Designing a minibinder against an SCO family protein

The target is an SCO family protein.

Target sequence: MRKRQIITIALLSIFLISSCSEDDSFDMEKFKEENAYEGEEFEPSEESIFNLNSDWENQNGDTVKLSLIGGKPTILAMIYTHCEYSCPLITADMKELHSLIPDKRKEQVNFLIVSIDPIHDRPDTLSRFMKKEKMDEKYWTMLTGTETKIRELAAVLGFKYKKSSLMDYAHSNLITVLNPKGEIVQQINGFDSDKKKIIKEVLKYTNED

Starting binder: NLKMQRFIRRALLAAYKTPPSEPDSEETYQKFADQFYELAEKDPDNFEEMWKILQQLSRDSRRRVLIEYHSR

Here is the predicted structure of the unmutated complex.
Amino acid sequence: MRKRQIITIALLSIFLISSCSEDDSFDMEKFKEENAYEGEEFEPSEESIFNLNSDWENQNGDTVKLSLIGGKPTILAMIYTHCEYSCPLITADMKELHSLIPDKRKEQVNFLIVSIDPIHDRPDTLSRFMKKEKMDEKYWTMLTGTETKIRELAAVLGFKYKKSSLMDYAHSNLITVLNPKGEIVQQINGFDSDKKKIIKEVLKYTNED
Amino acid sequence: NLKMQRFIRRALLAAYKTPPSEPDSEETYQKFADQFYELAEKDPDNFEEMWKILQQLSRDSRRRVLIEYHSR
């Protein structure tokens, strides 16, 4: 276990360092195939948002990762709680989606709301919003995070937002479905969204039993 | 638009499959970020070259370029 073993270990370390500089995880050929021809239909992603490995705070002040929703399909929206115009519409859409899930399956679906306002939407504010909106913690989770993590998640989702005044944002009206692995499998954008598409996709990952 | 959005998504998620490495200098970051933004504007379907530019950067710099591009 002496000089020869030390040399072998050192050589392995050198090889690993050199190999890491060449590593490429992006599958360009698959990306090209998916983009050859596409209509308005959303193409599923094979990559999980759990790869972001970001820390968030939930409505109870707990530090969690996005993987907390793993093992169930998730309906996700990004909002902020003091939005008086556009967010009431997307909140109503999220609550309608929840009501459309059969009662026997409701516990098999996560509802996730991520705040875009890391300054004002603190855990206590999220908790009060959930109580006001009658969002039971059995089904609903709200998250706040750092501005950088919010921007990264928004980029992954294709969610656009910009501060439009001191207390307001211009933003997308985007609802996303994640499968149990945290992969994006459906999105609707705009206030004329087809909630039937969302429900149909989510129920694929649920059981009647 | 949709193709670029999908590229950003996949590239951001794929970045975490790359092991962490030494941070790029601000000079190196700015050089390749500018190349990426110029290419994305002049030839927005050239995703192969966009990815080659991003491959010159560390994982965290790739994420930074893509996030900043999306947020504009």

All structures and binding outcomes here are computed predictions, not experimental measurements.

1. Q: Could Ala14 to Lys with His70 to Asp give the starting binder a tighter predicted hold? A: No, a far looser one. Lys14 trades packing against target Phe26 for contacts with target Asp23, Asp24 and Ser25. Asp70 forms a salt bridge with target Lys160 but gives up histidine's contacts with target Ala154, Gly158 and Phe159. Charge seems a poor replacement for packing, though either substitution could be responsible. The starting design remains the current lead.

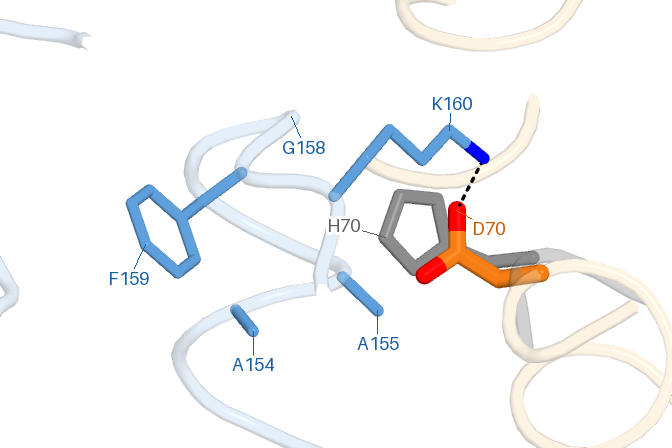
His70 to Asp near target Ala155, Phe159 and Lys160, with the old side chain gray, the new one orange and target residues blue. These views use one predicted model apiece and draw its polar contacts as dashes; only those that persist from model to model count as bonds in the text.

2. Q: What would you expect from changing binder Arg6 to Met? A: Expect roughly unchanged binding. Arg6, on helix 1, hydrogen-bonds to target Asn35 and rests against target Glu43, whereas methionine finds no lasting partner. Those contacts appear dispensable, and the current lead stays.

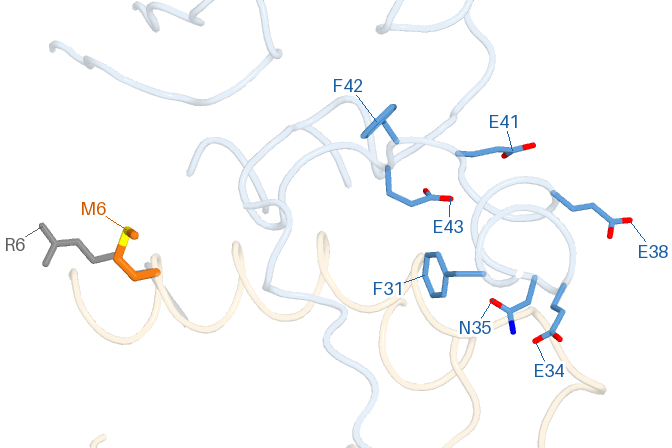
Arg6 to Met, with target residues including Asn35 and Glu43.

3. Q: Is it true that binder Arg6 to Phe with Ile67 to Tyr leaves predicted binding unaffected? A: Yes, essentially. Phe6 loses the arginine's contacts, as methionine does. On helix 4, Tyr67 still lies against target Arg151 and Glu152 and also reaches target Thr148. The two rings bring no net benefit, and neither is kept.

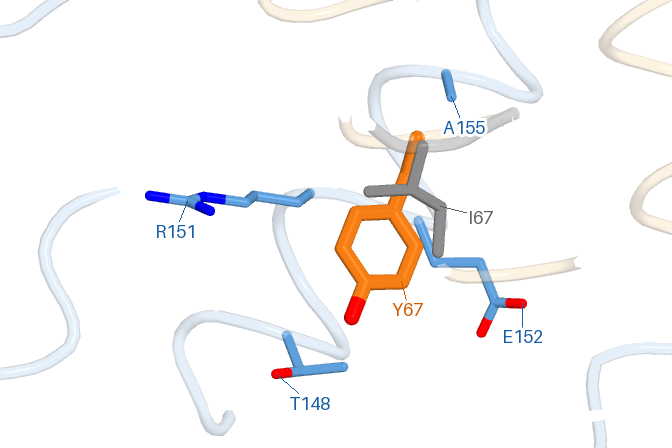
Ile67 to Tyr beside target Thr148, Arg151 and Glu152.

4. Q: Is the binder predicted to be worse than the current lead after Leu13 to Lys and Arg63 to Ala? A: Yes, far worse. Leu13 nestles among target Glu47, Ser48, Leu52 and Val156, while lysine keeps only Glu47, forming a salt bridge. Ala63 loses the arginine's salt bridge to target Glu152. Lost hydrophobic packing and lost charge pairing are both plausible causes, and the variant is dropped.

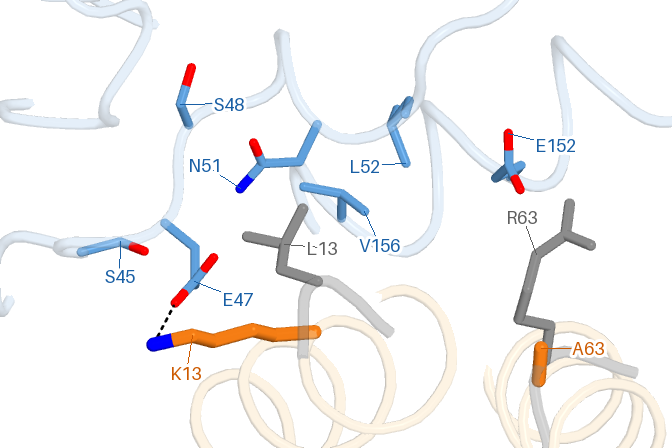
Leu13 to Lys and Arg63 to Ala, with target Glu47, Leu52, Glu152 and Val156.

5. Q: Can binder Leu12 change to Ile without a predicted loss of binding? A: Yes, binding is predicted to improve. This helix 1 side chain goes from touching target Ala155 and Val156 to touching target Glu152 and Val156, and binder Arg10 gains a salt bridge to target Glu47. Since the two isomers are equal in size, branching nearer the backbone may simply fit better. This variant becomes the current lead.

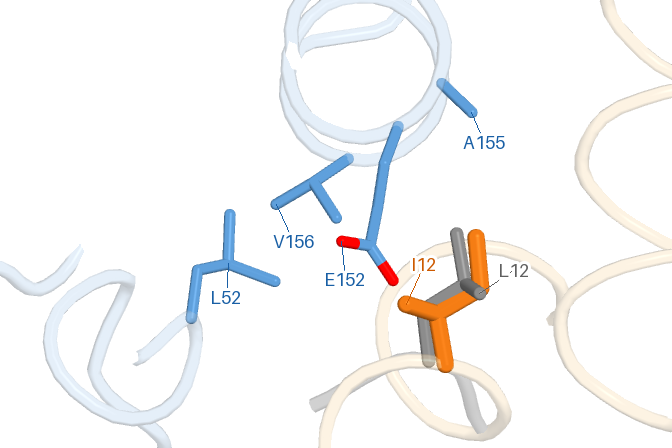
Leu12 to Ile among target Leu52, Glu152, Ala155 and Val156.

6. Q: Could Ile67 to Val with His70 to Trp tighten the binder's modelled hold? A: Yes, a tighter hold is predicted. Val67 stays against target Arg151 and Glu152. Trp70 preserves the hydrogen bonds to target Phe159 and Lys160 and adds packing against Phe159, while binder Gln5 gains hydrogen bonds to the target backbone at Ala155 and Val156. The larger ring may cover this loop better, although its effect cannot be separated from valine's. Both substitutions carry forward.

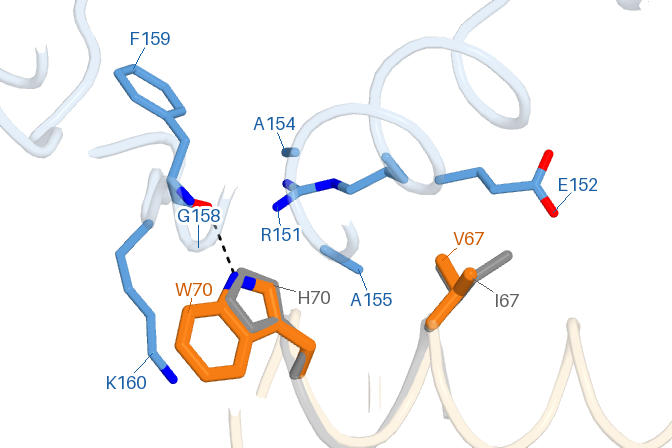
His70 to Trp and Ile67 to Val, with target Arg151, Glu152, Phe159 and Lys160.

7. Q: What would you expect from binder Ile12 to Ala with Arg63 to Lys? A: Expect much weaker binding. Ala12 leaves target Glu152 and only grazes target Val156. Lys63, though still positive, fails to keep the salt bridge to target Glu152. Both replacements may lack the necessary reach, and the current lead stands.

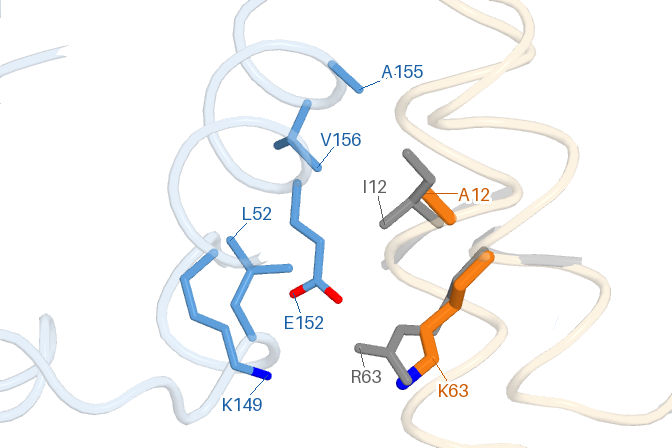
Ile12 to Ala and Arg63 to Lys near target Lys149, Glu152 and Val156.

8. Q: Is predicted binding unaffected by binder Arg10 to Gly with Gln55 to Met? A: Yes, essentially. Gly10 loses salt bridges to target Glu34 and Glu47 and most contact with target Phe26. Position 55, on helix 3, merely brushes the target before and after. Binder Lys17 now pairs with target Glu47, which may compensate. Neither substitution is kept.

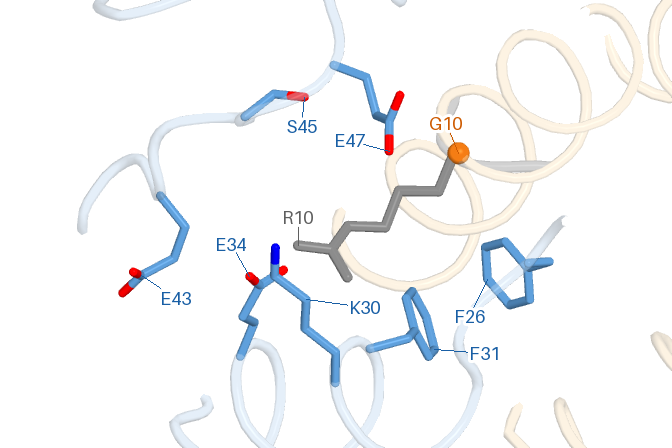
Arg10 to Gly, with target Phe26, Glu34 and Glu47.

9. Q: Does Ile12 to Met make a worse predicted binder than the current lead? A: Yes, it does. Methionine touches the same target residues, Glu152 and Val156, so the contacts do not explain the drop. Its flexible chain may cost more to hold in place than compact isoleucine. Ile12 stays.

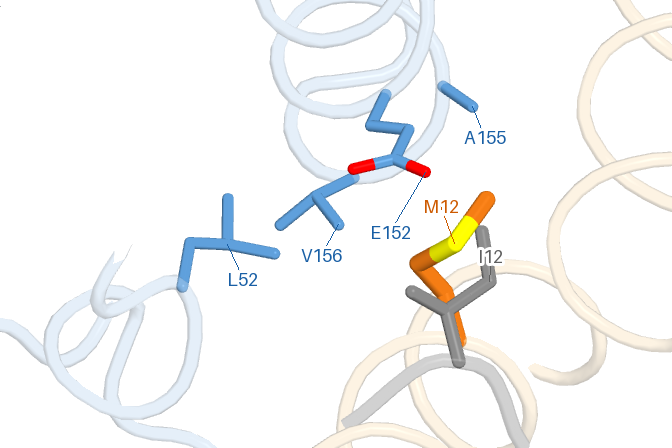
Ile12 to Met among target Leu52, Glu152, Ala155 and Val156.

10. Q: Can the binder take Lys17 to Arg and Trp51 to Leu without losing predicted binding? A: Yes, binding is expected to improve. Lys17 only skims the target, whereas Arg17 lies against target Glu46 and hydrogen-bonds to target Asn51 and the Pro44 backbone. On helix 3, Leu51 gives up tryptophan's packing against target Asp24, Phe26 and Met28, and the binder repositions. Arginine's several hydrogen-bond donors may suit this polar patch, but either substitution could drive the gain. Both join the current lead.

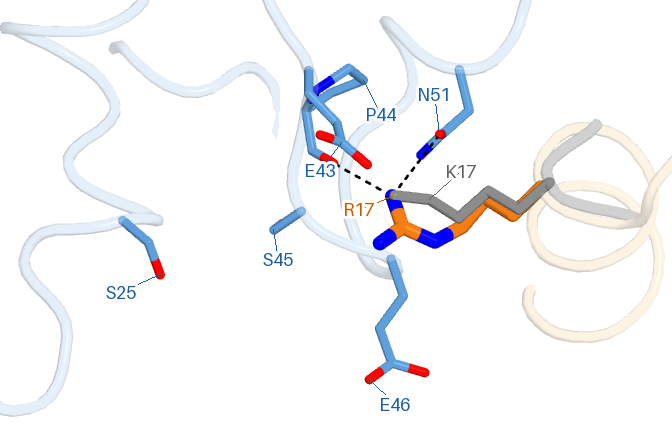
Lys17 to Arg beside target Pro44, Glu46 and Asn51.

11. Q: Could Arg10 to His with Tyr16 to Val give the binder a tighter predicted hold? A: No, a looser one. His10 touches target Glu47 without the former salt bridge. Tyr16, on helix 1, spans target Asn51, Leu52 and Asn53 and hydrogen-bonds to target Glu152, while valine reaches only Asn51. The binder also moves. Losing the ring plausibly contributes, though it is not tested alone, and the variant is dropped.

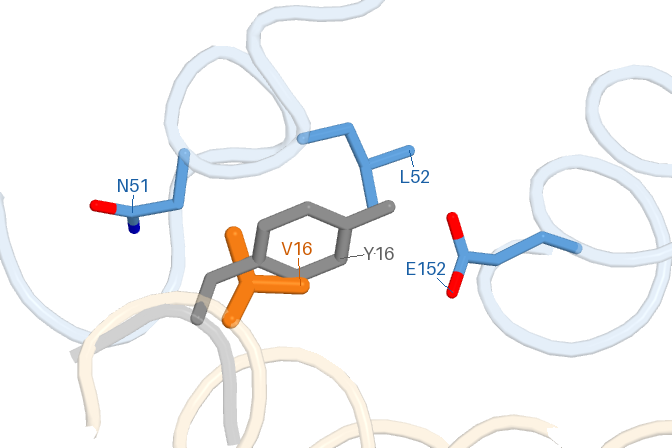
Tyr16 to Val near target Asn51, Leu52 and Glu152, with the old binder overlaid on the new pose.

12. Q: What would you expect from binder Tyr16 to Lys with Ser71 to Pro? A: Expect much weaker binding. Lys16 retains target Asn51 and Leu52 but loses Asn53 and Glu152, and Pro71 hardly meets target Arg151, where serine rests. The binder settles differently, and its Gln5 loses both hydrogen bonds to the target backbone. Proline may also disturb the end of helix 4, since it has no backbone amide hydrogen. The current lead stays.

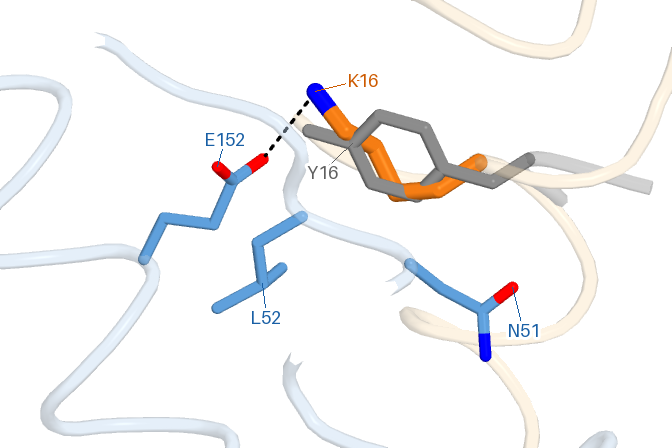
Tyr16 to Lys near target Asn51, Leu52 and Glu152, with the old binder overlaid on the new pose.

13. Q: Is it true that binder Tyr37 to Leu with Ser71 to Asn leaves predicted binding unaffected? A: Yes, it stays about the same. Position 37, on helix 2, has no persistent target contact with either side chain. Asn71 remains against target Arg151 and adds a hydrogen bond, which may do little more than replace one to water. Neither substitution carries forward.

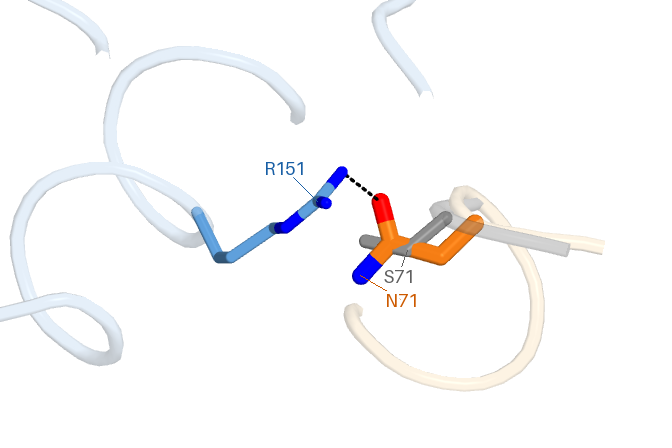
Ser71 to Asn beside target Arg151, with the old binder overlaid on the new pose.

14. Q: Is the binder predicted to be worse than the current lead after Arg10 to Met and Ile12 to Phe? A: Yes, far worse. Met10 touches target Glu47 but cannot form a salt bridge. Phe12 adds target Leu52 to isoleucine's contacts, yet the binder shifts and its Gln5 loses its hydrogen bonds to the target backbone. The ring may be too bulky, though the lost charge could also matter. The variant is dropped.

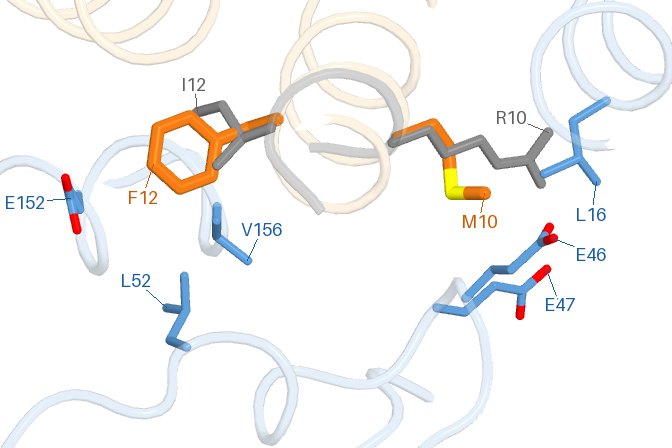
Ile12 to Phe and Arg10 to Met, with target Glu47, Leu52, Glu152 and Val156.

15. Q: Can the binder take Trp70 to Ser and Ser71 to Tyr without losing predicted binding? A: No, binding is predicted to drop. Ser70 keeps contact with target Ala155 and its backbone hydrogen bond to target Lys160, but loses target Gly158 and Phe159. Binder Gln5 again loses its hydrogen bonds. Tyr71 adds a hydrogen bond to the backbone of target Arg151 and packing against target Tyr161, apparently too little to compensate. The current lead stands.

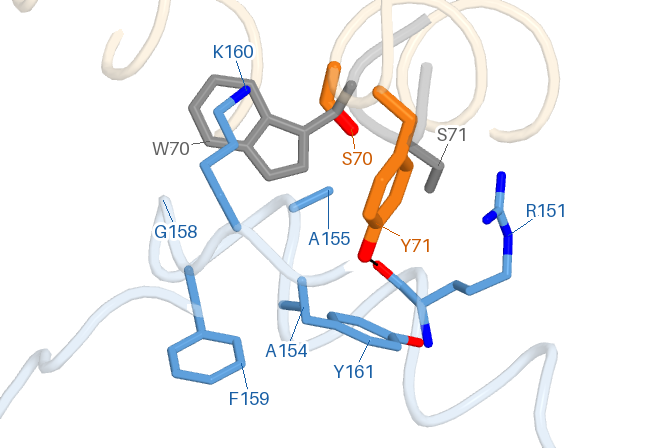
Trp70 to Ser and Ser71 to Tyr, with target Arg151, Ala155, Phe159, Lys160 and Tyr161.

The best design overall is variant 10, predicted to bind far better than the start. It carries Leu12 to Ile, Lys17 to Arg, Trp51 to Leu, Ile67 to Val and His70 to Trp.

Final binder: NLKMQRFIRRAILAAYRTPPSEPDSEETYQKFADQFYELAEKDPDNFEEMLKILQQLSRDSRRRVLVEYWSR

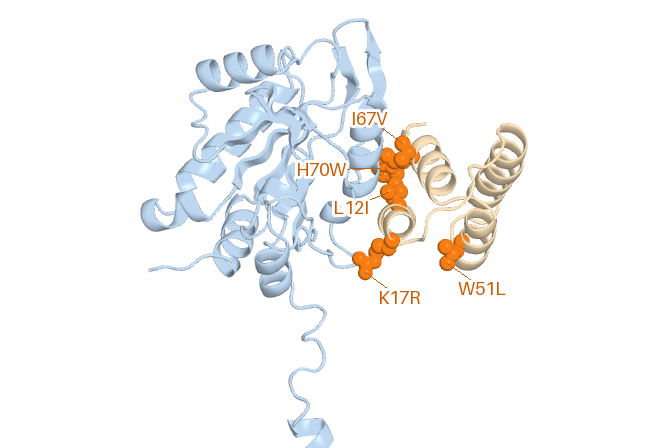
The final complex, with the target pale blue, the binder pale orange and side chains that differ from the start as orange spheres.

The predictions favor an interface carried by binder helices 1 and 4. On helix 1, they favor branched hydrophobic side chains against target Val156: Leu13 and Ile12, the latter being the only improvement isolated by a single substitution. Around these, binder Tyr16 spans target Leu52 and Glu152, binder Arg17 donates hydrogen bonds to target Pro44 and Asn51, and binder Gln5 and Arg9 engage the target backbone around Val156. On helix 4, they favor Arg63 paired with target Glu152, a small hydrophobic Val67, and a broad ring at position 70 over target Gly158 to Lys160.

Binder positions 6, 37 and 55 appear tolerant of the substitutions tried, and removing Arg10 costs little in the earlier pose. The predictions disfavor methionine at binder position 12. On the less certain evidence of paired substitutions, they also disfavor alanine or phenylalanine there, lysine at 13 or 14, replacing Tyr16 or Arg63, a small polar residue at 70, and proline at 71.